# Side-chain replacements in a minibinder against a ComFC-like protein

The target was the late competence protein ComFC-like protein from Kurthia, possibly a single domain of it.

Target sequence: MRCLLCDRVVEKIETWTGLFSRRQKWTTCASCMAKFERVSEQAYEGIRTIYVYNEAMRDWLHRLKFSQDAIIAHVFADEIKKLCSHYKKAVIVPIPMHPAKKRARTFAHMDVLLEAAGVRYTHLLEKTTTDTQSQKSRVERENSATLFTRNAIQLRKDTHLVLVDDIVTTGTTIRHAHEVLKRDGFTHIEVLVFISARK

Starting binder sequence: MSEAERYLRRIRRYLRRFRKQLAVLRLLLAFFRANFGPDSFGYQFFLAEYRETLRQYRFLLRAYRQKRRNYRAQQ

Structure prediction before any mutation:
Amino acid sequence: MRCLLCDRVVEKIETWTGLFSRRQKWTTCASCMAKFERVSEQAYEGIRTIYVYNEAMRDWLHRLKFSQDAIIAHVFADEIKKLCSHYKKAVIVPIPMHPAKKRARTFAHMDVLLEAAGVRYTHLLEKTTTDTQSQKSRVERENSATLFTRNAIQLRKDTHLVLVDDIVTTGTTIRHAHEVLKRDGFTHIEVLVFISARK
Amino acid sequence: MSEAERYLRRIRRYLRRFRKQLAVLRLLLAFFRANFGPDSFGYQFFLAEYRETLRQYRFLLRAYRQKRRNYRAQQ
């Protein structure tokens, strides 16, 4: 077995049931995992966060973007699945493509993480066609005030939604997405973001 | 070797392992279906393992095909 992050051999004792388990298919060594730092407190009102955006997390996220659905998407897959399973009967709603640098636009990183974890999700938001066509002006101004619109998918307005994203910096993007859903009449919306840029 | 070629080699290593696992699971499914029926605990247990393994295999296969296309476009 080889570590997903450093590719060093990790000894594994194979068992009958372990042969088919996720832990036997995907492994990250203890020394690599020790570099990730969980949040000690929540830095954003109304947003649950799990990990600190430290050097190790930055490197992982950068590799994930370059690898395009990389094998390292599985580093946190079990944890993401467990986190999402705490929201029984909720609909997991990812933020569509994060409005960031040019490179990030070619990568639907939250969808990749959810798919690696085996978490079902439903897109309720889309970026506007005008934002896509005018990407230079949007990127240069760095204005994200109106990036999302509702799509045609209909859900009951009392449906419990969990809005998810990979990283929060200012919270502007996630708050805009939350407001769009709230204006559409949804009354039960929670926000989960895996990585916090604030300590 | 280029970074893209190293990545493709890593994915192929995982894909080969998944194909072996799927082959074993197919044999187990055929055995339990024939001897205990499709509603048996053993059949349902290995069916769930087969479906999850297949899902993970398809995810990785999609990543491989996308990376190989991008690499070929750069040659």
């Amino acid at each position: 077995m080889r570590c997903l992050l450093c590719d060093r051999v990790v000894e594994k004792i194979e068992t009958w049931t372990g042969l088919f388990s996720r832990r036997q298919k995907w492994t990250t060594c203890a020394s690599c995992m020790a570099k990730f730092e969980r949040v000690s407190e929540q830095a954003y009102e109304g947003i649950r966060t799990i990990y600190v955006y430290n050097e190790a997390m930055r490197d992982w996220l950068h590799r994930l973007k370059f690898s395009q659905d990389a094998i390292i998407a599985h580093v946190f897959a079990d944890e993401i699945k467990k986190l999402c399973s705490h929201y029984k009967k909720a609909v997991i709603v990812p933020i569509p493509m994060h409005p960031a640098k040019k490179r990030a636009r070619t990568f639907a990183h939250m969808d990749v993480l959810l798919e690696a974890a085996g978490v079902r999700y439903t897109h309720l938001l889309e970026k506007t066609t005008t934002d896509t066509q005018s990407q230079k002006s949007r990127v240069e101004r760095e204005n994200s005030a109106t990036l999302f619109t509702r799509n045609a998918i209909q859900l009951r307005k009392d449906t419990h939604l969990v809005l998810v994203d990979d990283i929060v910096t200012t919270g502007t993007t996630i708050r805009h997405a939350h407001e769009v859903l709230k204006r559409d009449g949804f009354t039960h919306i929670e926000v989960l973001v895996f990585i916090s840029a604030r300590k | 070797m280029s970074e893209a070629e190293r990545y493709l080699r890593r994915i192929r290593r995982y894909l080969r392992r998944f194909r072996k696992q799927l082959a074993v699971l197919r044999l187990l499914l055929a055995f339990f279906r024939a001897n205990f029926g499709p509603d048996s605990f053993g059949y349902q247990f290995f069916l769930a393992e087969y479906r999850e393994t297949l899902r993970q295999y398809r995810f990785l296969l999609r990543a491989y095909r996308q990376k190989r296309r991008n690499y070929r476009a750069q040659q």

All structures and binding outcomes were computed, and none was measured experimentally.

## Trial 1. R13V and L28V

Replacing Arg13 and Leu28 in the binder's first helix with valine left predicted binding about the same, and the starting design remained the current lead. Arg13 had formed a salt bridge with target Asp7, and Leu28 had rested against target Phe20. Neither valine kept a steady contact. Arg13 had also lain near target Arg2, so relief of repulsion may have offset the losses.

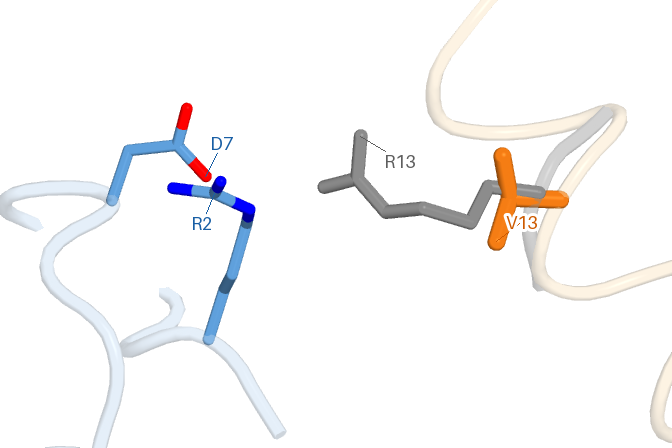
R13V beside target Arg2 and Asp7, with the old side chain in gray, the new one in orange and target residues in blue. Dashes in these pictures mark polar contacts in a single prediction; the description keeps to bonds found in a majority of the models.

## Trial 2. Y7L and L25F

With Y7L and L25F in the first helix, the design came out ahead in the prediction and became the current lead. Leu7 kept the tyrosine's contact with target Ser67 and added Asp69. Phe25 lay against target Arg22 and Arg23, whereas the leucine had met Phe20, and binder Glu49 gained a salt bridge to Arg23. Aromatic rings pair well with arginine, which may have helped, but neither replacement was tested alone.

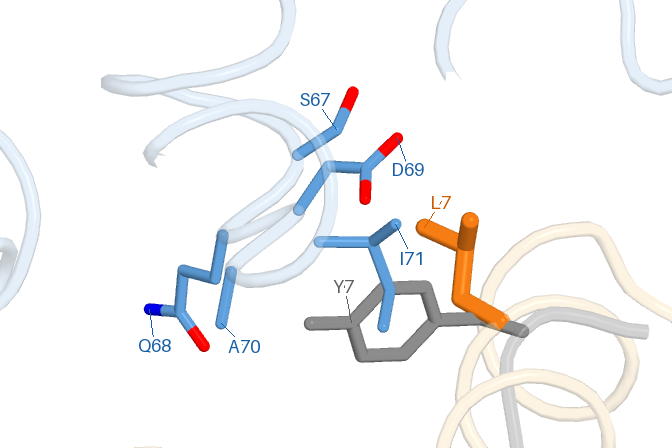
Y7L beside target Ser67 through Ile71.

## Trial 3. F18Q

F18Q, in the first helix, made the binder far less likely to bind, by the model, and was discarded. Phe18 had nestled against target Gln24 and Trp26, whereas the glutamine variant could not be placed reliably. A flexible polar side chain was probably a poor substitute for a hydrophobic ring beside tryptophan.

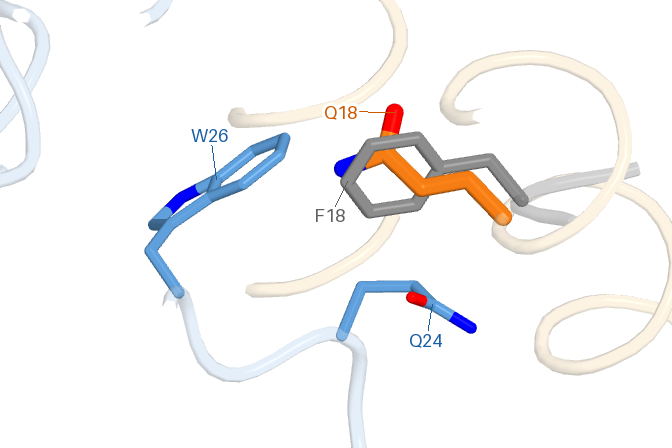
F18Q beside target Gln24 and Trp26.

## Trial 4. K67S

Predicted binding was weaker with K67S in the second helix, so the current lead stood. Lys67 had hydrogen-bonded to the backbone of target Ser67 and leaned on Gln68. The serine bonded to the Gln68 backbone instead, while binder Leu7 lost target Ser67 and binder Leu60 lost target Ile71. Serine may have been too short to meet this loop without disturbing nearby contacts.

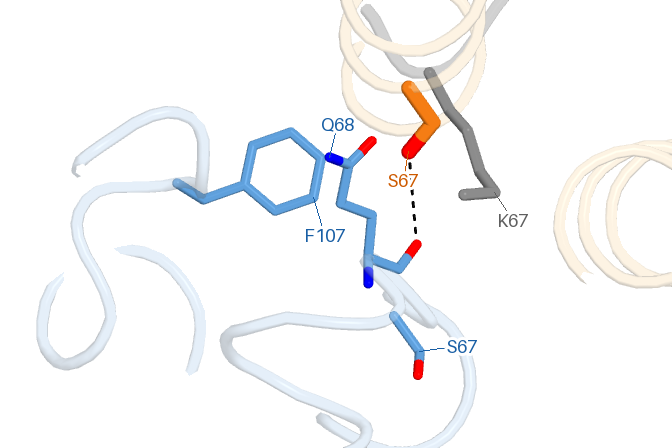
K67S beside target Ser67, Gln68 and Phe107.

## Trial 5. E52K and A63L

The second-helix pair E52K and A63L fell far behind in the prediction and was dropped. Glu52 had lain along target Arg23, and Ala63 against target Phe107, but the variant had no dependable bound arrangement. Lysine may have been repelled by the arginine, or branched leucine may have fitted poorly at position 63.

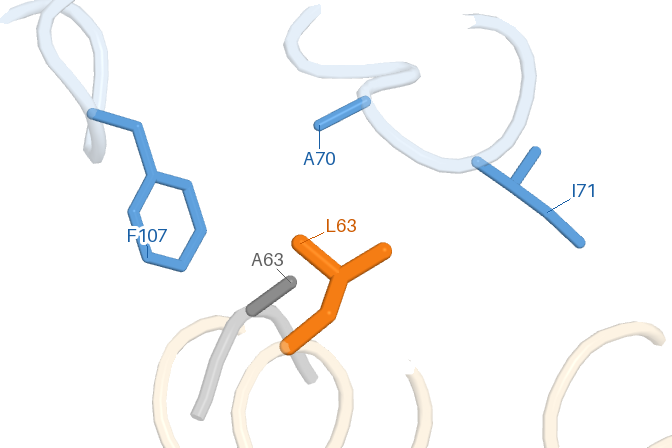
A63L beside target Ala70, Ile71 and Phe107.

## Trial 6. L60V and A63H

Predicted binding grew stronger with L60V and A63H in the second helix, and this design became the current lead. Val60 retained the leucine's contact with target Ile71 and added Trp26. His63 retained the alanine's contact with target Phe107 and added Ala70, which binder Phe59 now also reached. A compact valine and a flat ring may together have fitted this hydrophobic surface more closely.

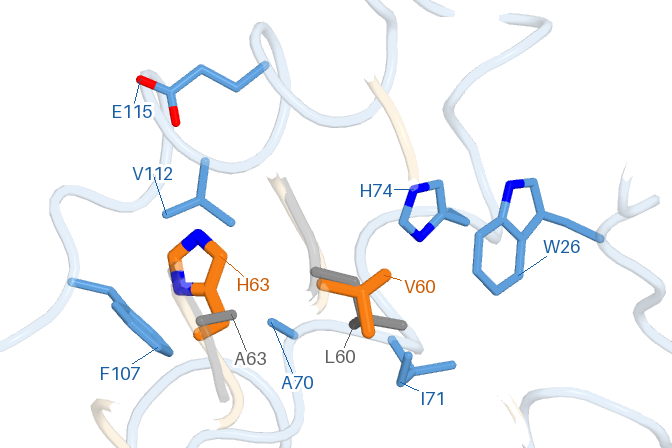
L60V and A63H among target Trp26, Ala70, Ile71, His74, Phe107, Val112 and Glu115.

## Trial 7. I11Y

The first-helix replacement I11Y made binding more likely, by the model, and was carried into the current lead. Like the isoleucine, Tyr11 rested against target Ile71, but it also hydrogen-bonded to the backbone at Gln68 and Ala70. Binder His63 gained contact with target Val112, although Val60 lost Ile71. Tyrosine probably suited the site by combining a hydrophobic ring with a hydroxyl able to reach the backbone.

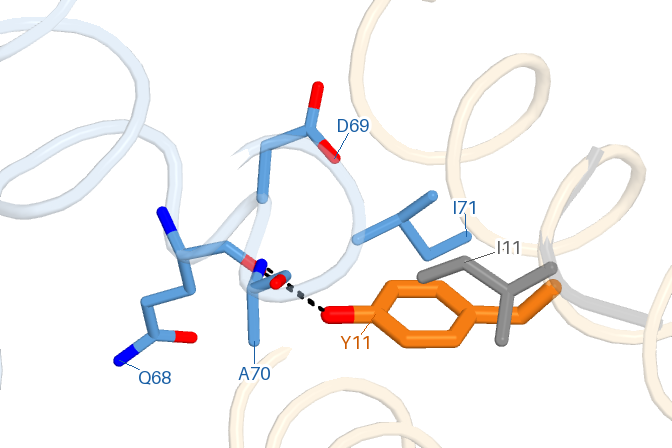
I11Y beside target Gln68, Asp69, Ala70 and Ile71.

## Trial 8. R12E and F46Q

R12E and F46Q, one in each helix, made little difference to the prediction and were not kept. Position 12 had no steady target contact with either charge. Phe46 had only grazed target Phe20, and glutamine lost that contact, so there was apparently little to give up.

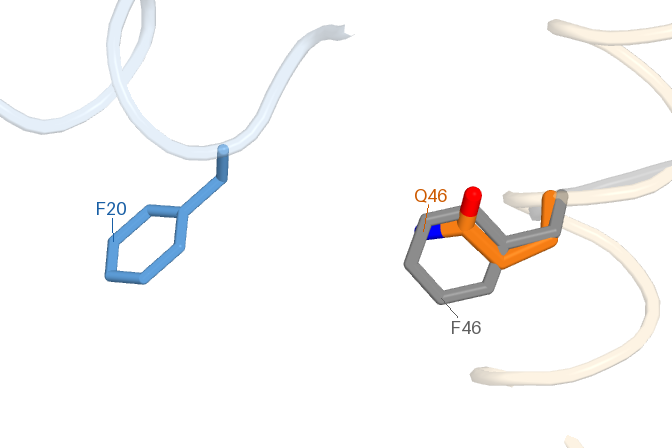
F46Q beside target Phe20.

## Trial 9. R17Q and K20R

After R17Q and K20R in the first helix, the design was predicted to be level with the current lead, which was retained. Arginine and glutamine at position 17 both merely brushed target Gln24, and neither residue at position 20 engaged the target steadily. Both positions appeared peripheral.

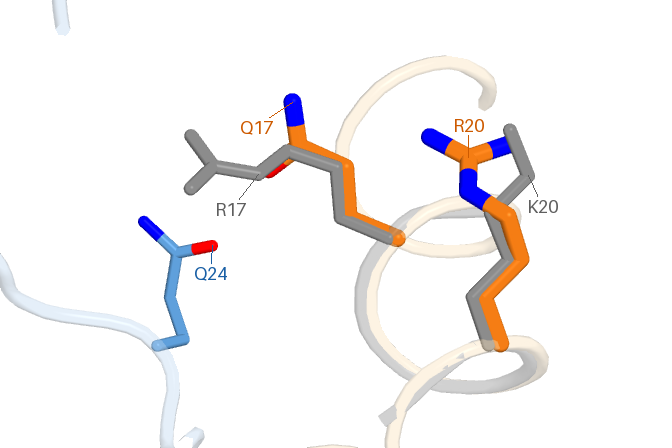
R17Q and K20R with target Gln24.

## Trial 10. Y11D and H63S

Combining Y11D and H63S weakened predicted binding, and the pair was set aside. Asp11 lost the tyrosine's backbone hydrogen bonds and scarcely reached target Ile71. Ser63 only skimmed target Gln68 and Ala70, whereas histidine had sat against Ala70 and Val112. The short polar side chains probably left this surface poorly covered, though their separate effects were unresolved.

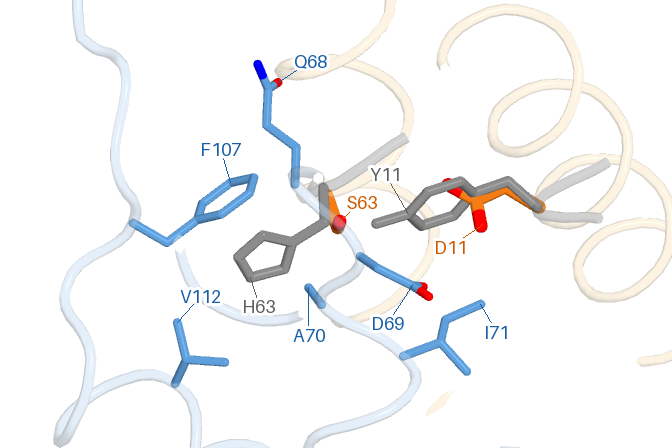
Y11D and H63S among target Gln68 through Ile71, Phe107 and Val112.

## Trial 11. F46W and F59I

The design carrying F46W and F59I in the second helix came out far behind in the prediction and was not retained. Trp46 made fuller contact with target Phe20 than phenylalanine had. However, Phe59 had been seated among target Ala70, His74, Val112, Glu115 and Ala116, and isoleucine kept only Glu115. Nearby binder Arg55 also lost contacts. Removing the ring at position 59 was the likelier cause, although it was not isolated.

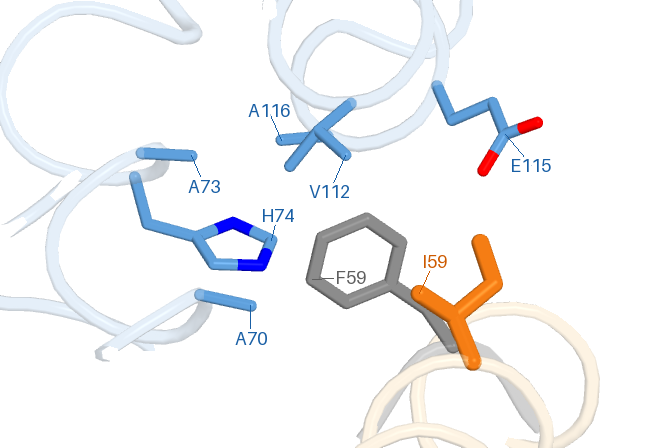
F59I among target Ala70, Ala73, His74, Val112, Glu115 and Ala116.

## Trial 12. E3L and F46Y

Predicted binding was essentially unchanged by E3L and F46Y, and the current lead was kept. Leu3, like the glutamate, made only glancing contact with target Ser67. Tyr46 added a hydrogen bond to the backbone of target Phe20, while binder Arg55 lost its bond to target Ala116. A new bond at this edge did not translate into a net gain.

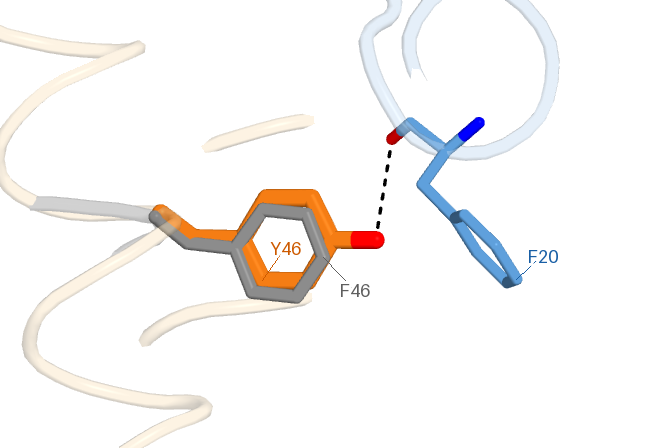
F46Y beside target Phe20.

## Trial 13. K67H

K67H left the design about as likely to bind, by the model, and was not adopted. Histidine exchanged the lysine's bond to the target Ser67 backbone for a hydrogen bond to Gln68. Set beside the serine result, this suggested that reach mattered more here than a permanent positive charge.

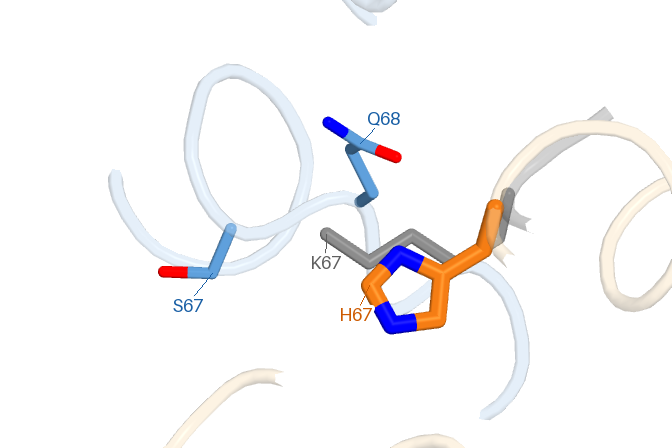
K67H beside target Ser67 and Gln68.

## Trial 14. R55K and F59K

Predicted binding was far weaker with R55K and F59K, which were discarded. Arg55 had hydrogen-bonded to the backbone of target Glu115 and Ala116 and lain against Gly118, next to the Phe59 site. The model found no convincing placement for the variant. Lysine lacks arginine's broad hydrogen-bonding group and would put a charge on the largely nonpolar site at position 59, so either replacement could have contributed.

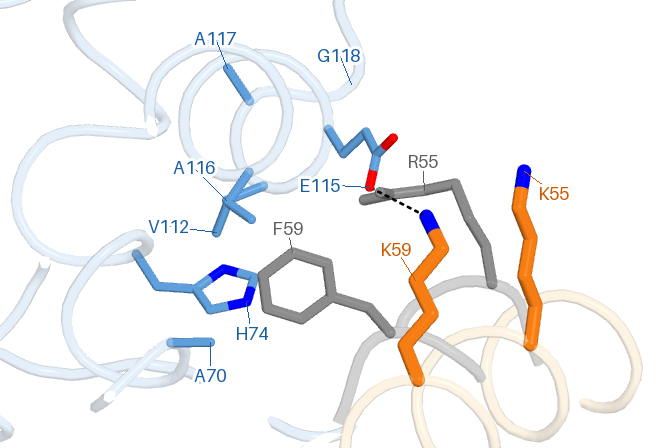
R55K and F59K among target Ala70, His74, Val112 and Glu115 through Gly118.

## Trial 15. Y14F and R55D

Y14F with R55D put the design far behind in the prediction, leaving the current lead in place. Phe14 kept the tyrosine's contacts with target Trp26 and Ile71 and traded Gln24 for Leu4. Asp55 lost all of the arginine's steady contacts. Aspartate cannot donate hydrogen bonds to backbone carbonyls and may have been repelled by target Glu115, making it the more plausible cause, though Y14F was not tested separately.

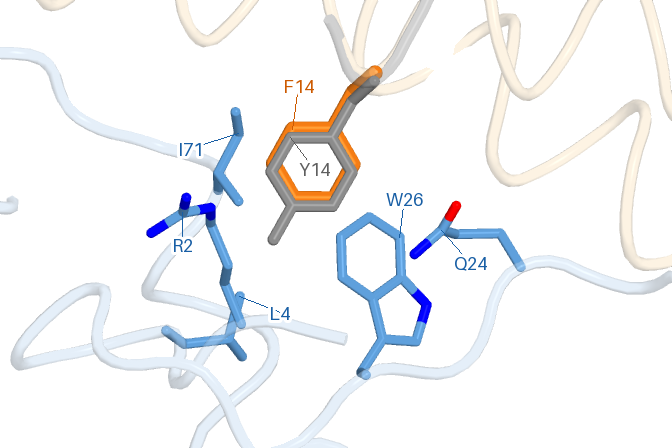
Y14F among target Arg2, Leu4, Gln24, Trp26 and Ile71.

## Final design and target preferences

The best design came from trial 7 and carried Y7L, I11Y, L25F, L60V and A63H. Its predicted binding was far stronger than that of the starting design, and its interface was modelled with confidence.

Final binder sequence: MSEAERLLRRYRRYLRRFRKQLAVFRLLLAFFRANFGPDSFGYQFFLAEYRETLRQYRFVLRHYRQKRRNYRAQQ

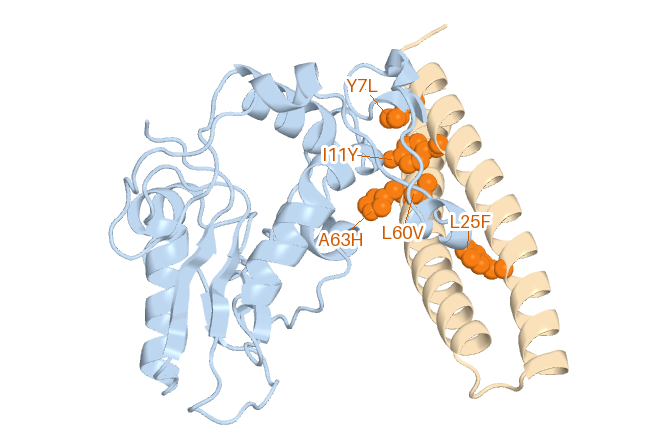
The final complex, with the target in pale blue, the binder in pale orange and side chains that differ from the start as orange spheres.

The predictions favored aromatic binder residues at the center of the interface: Phe18 against target Trp26, and Tyr11 against target Ile71 and the adjacent backbone. Paired replacements also pointed to Phe59 between target His74 and Val112, and to Arg55 bonding to the backbone at target Glu115 and Ala116. Leu7 with Phe25, and Val60 with His63, were favored as pairs. Position 67 accepted lysine or histidine, while positions 3, 12, 13, 17, 20 and 28 appeared tolerant, as did 46 for glutamine or tyrosine.

The predictions argued against glutamine at position 18 and serine at 67. With less certainty about the individual cause, they also disfavored short polar residues at 11 and 63, lysine at 52 combined with leucine at 63, and the loss of Arg55 or Phe59.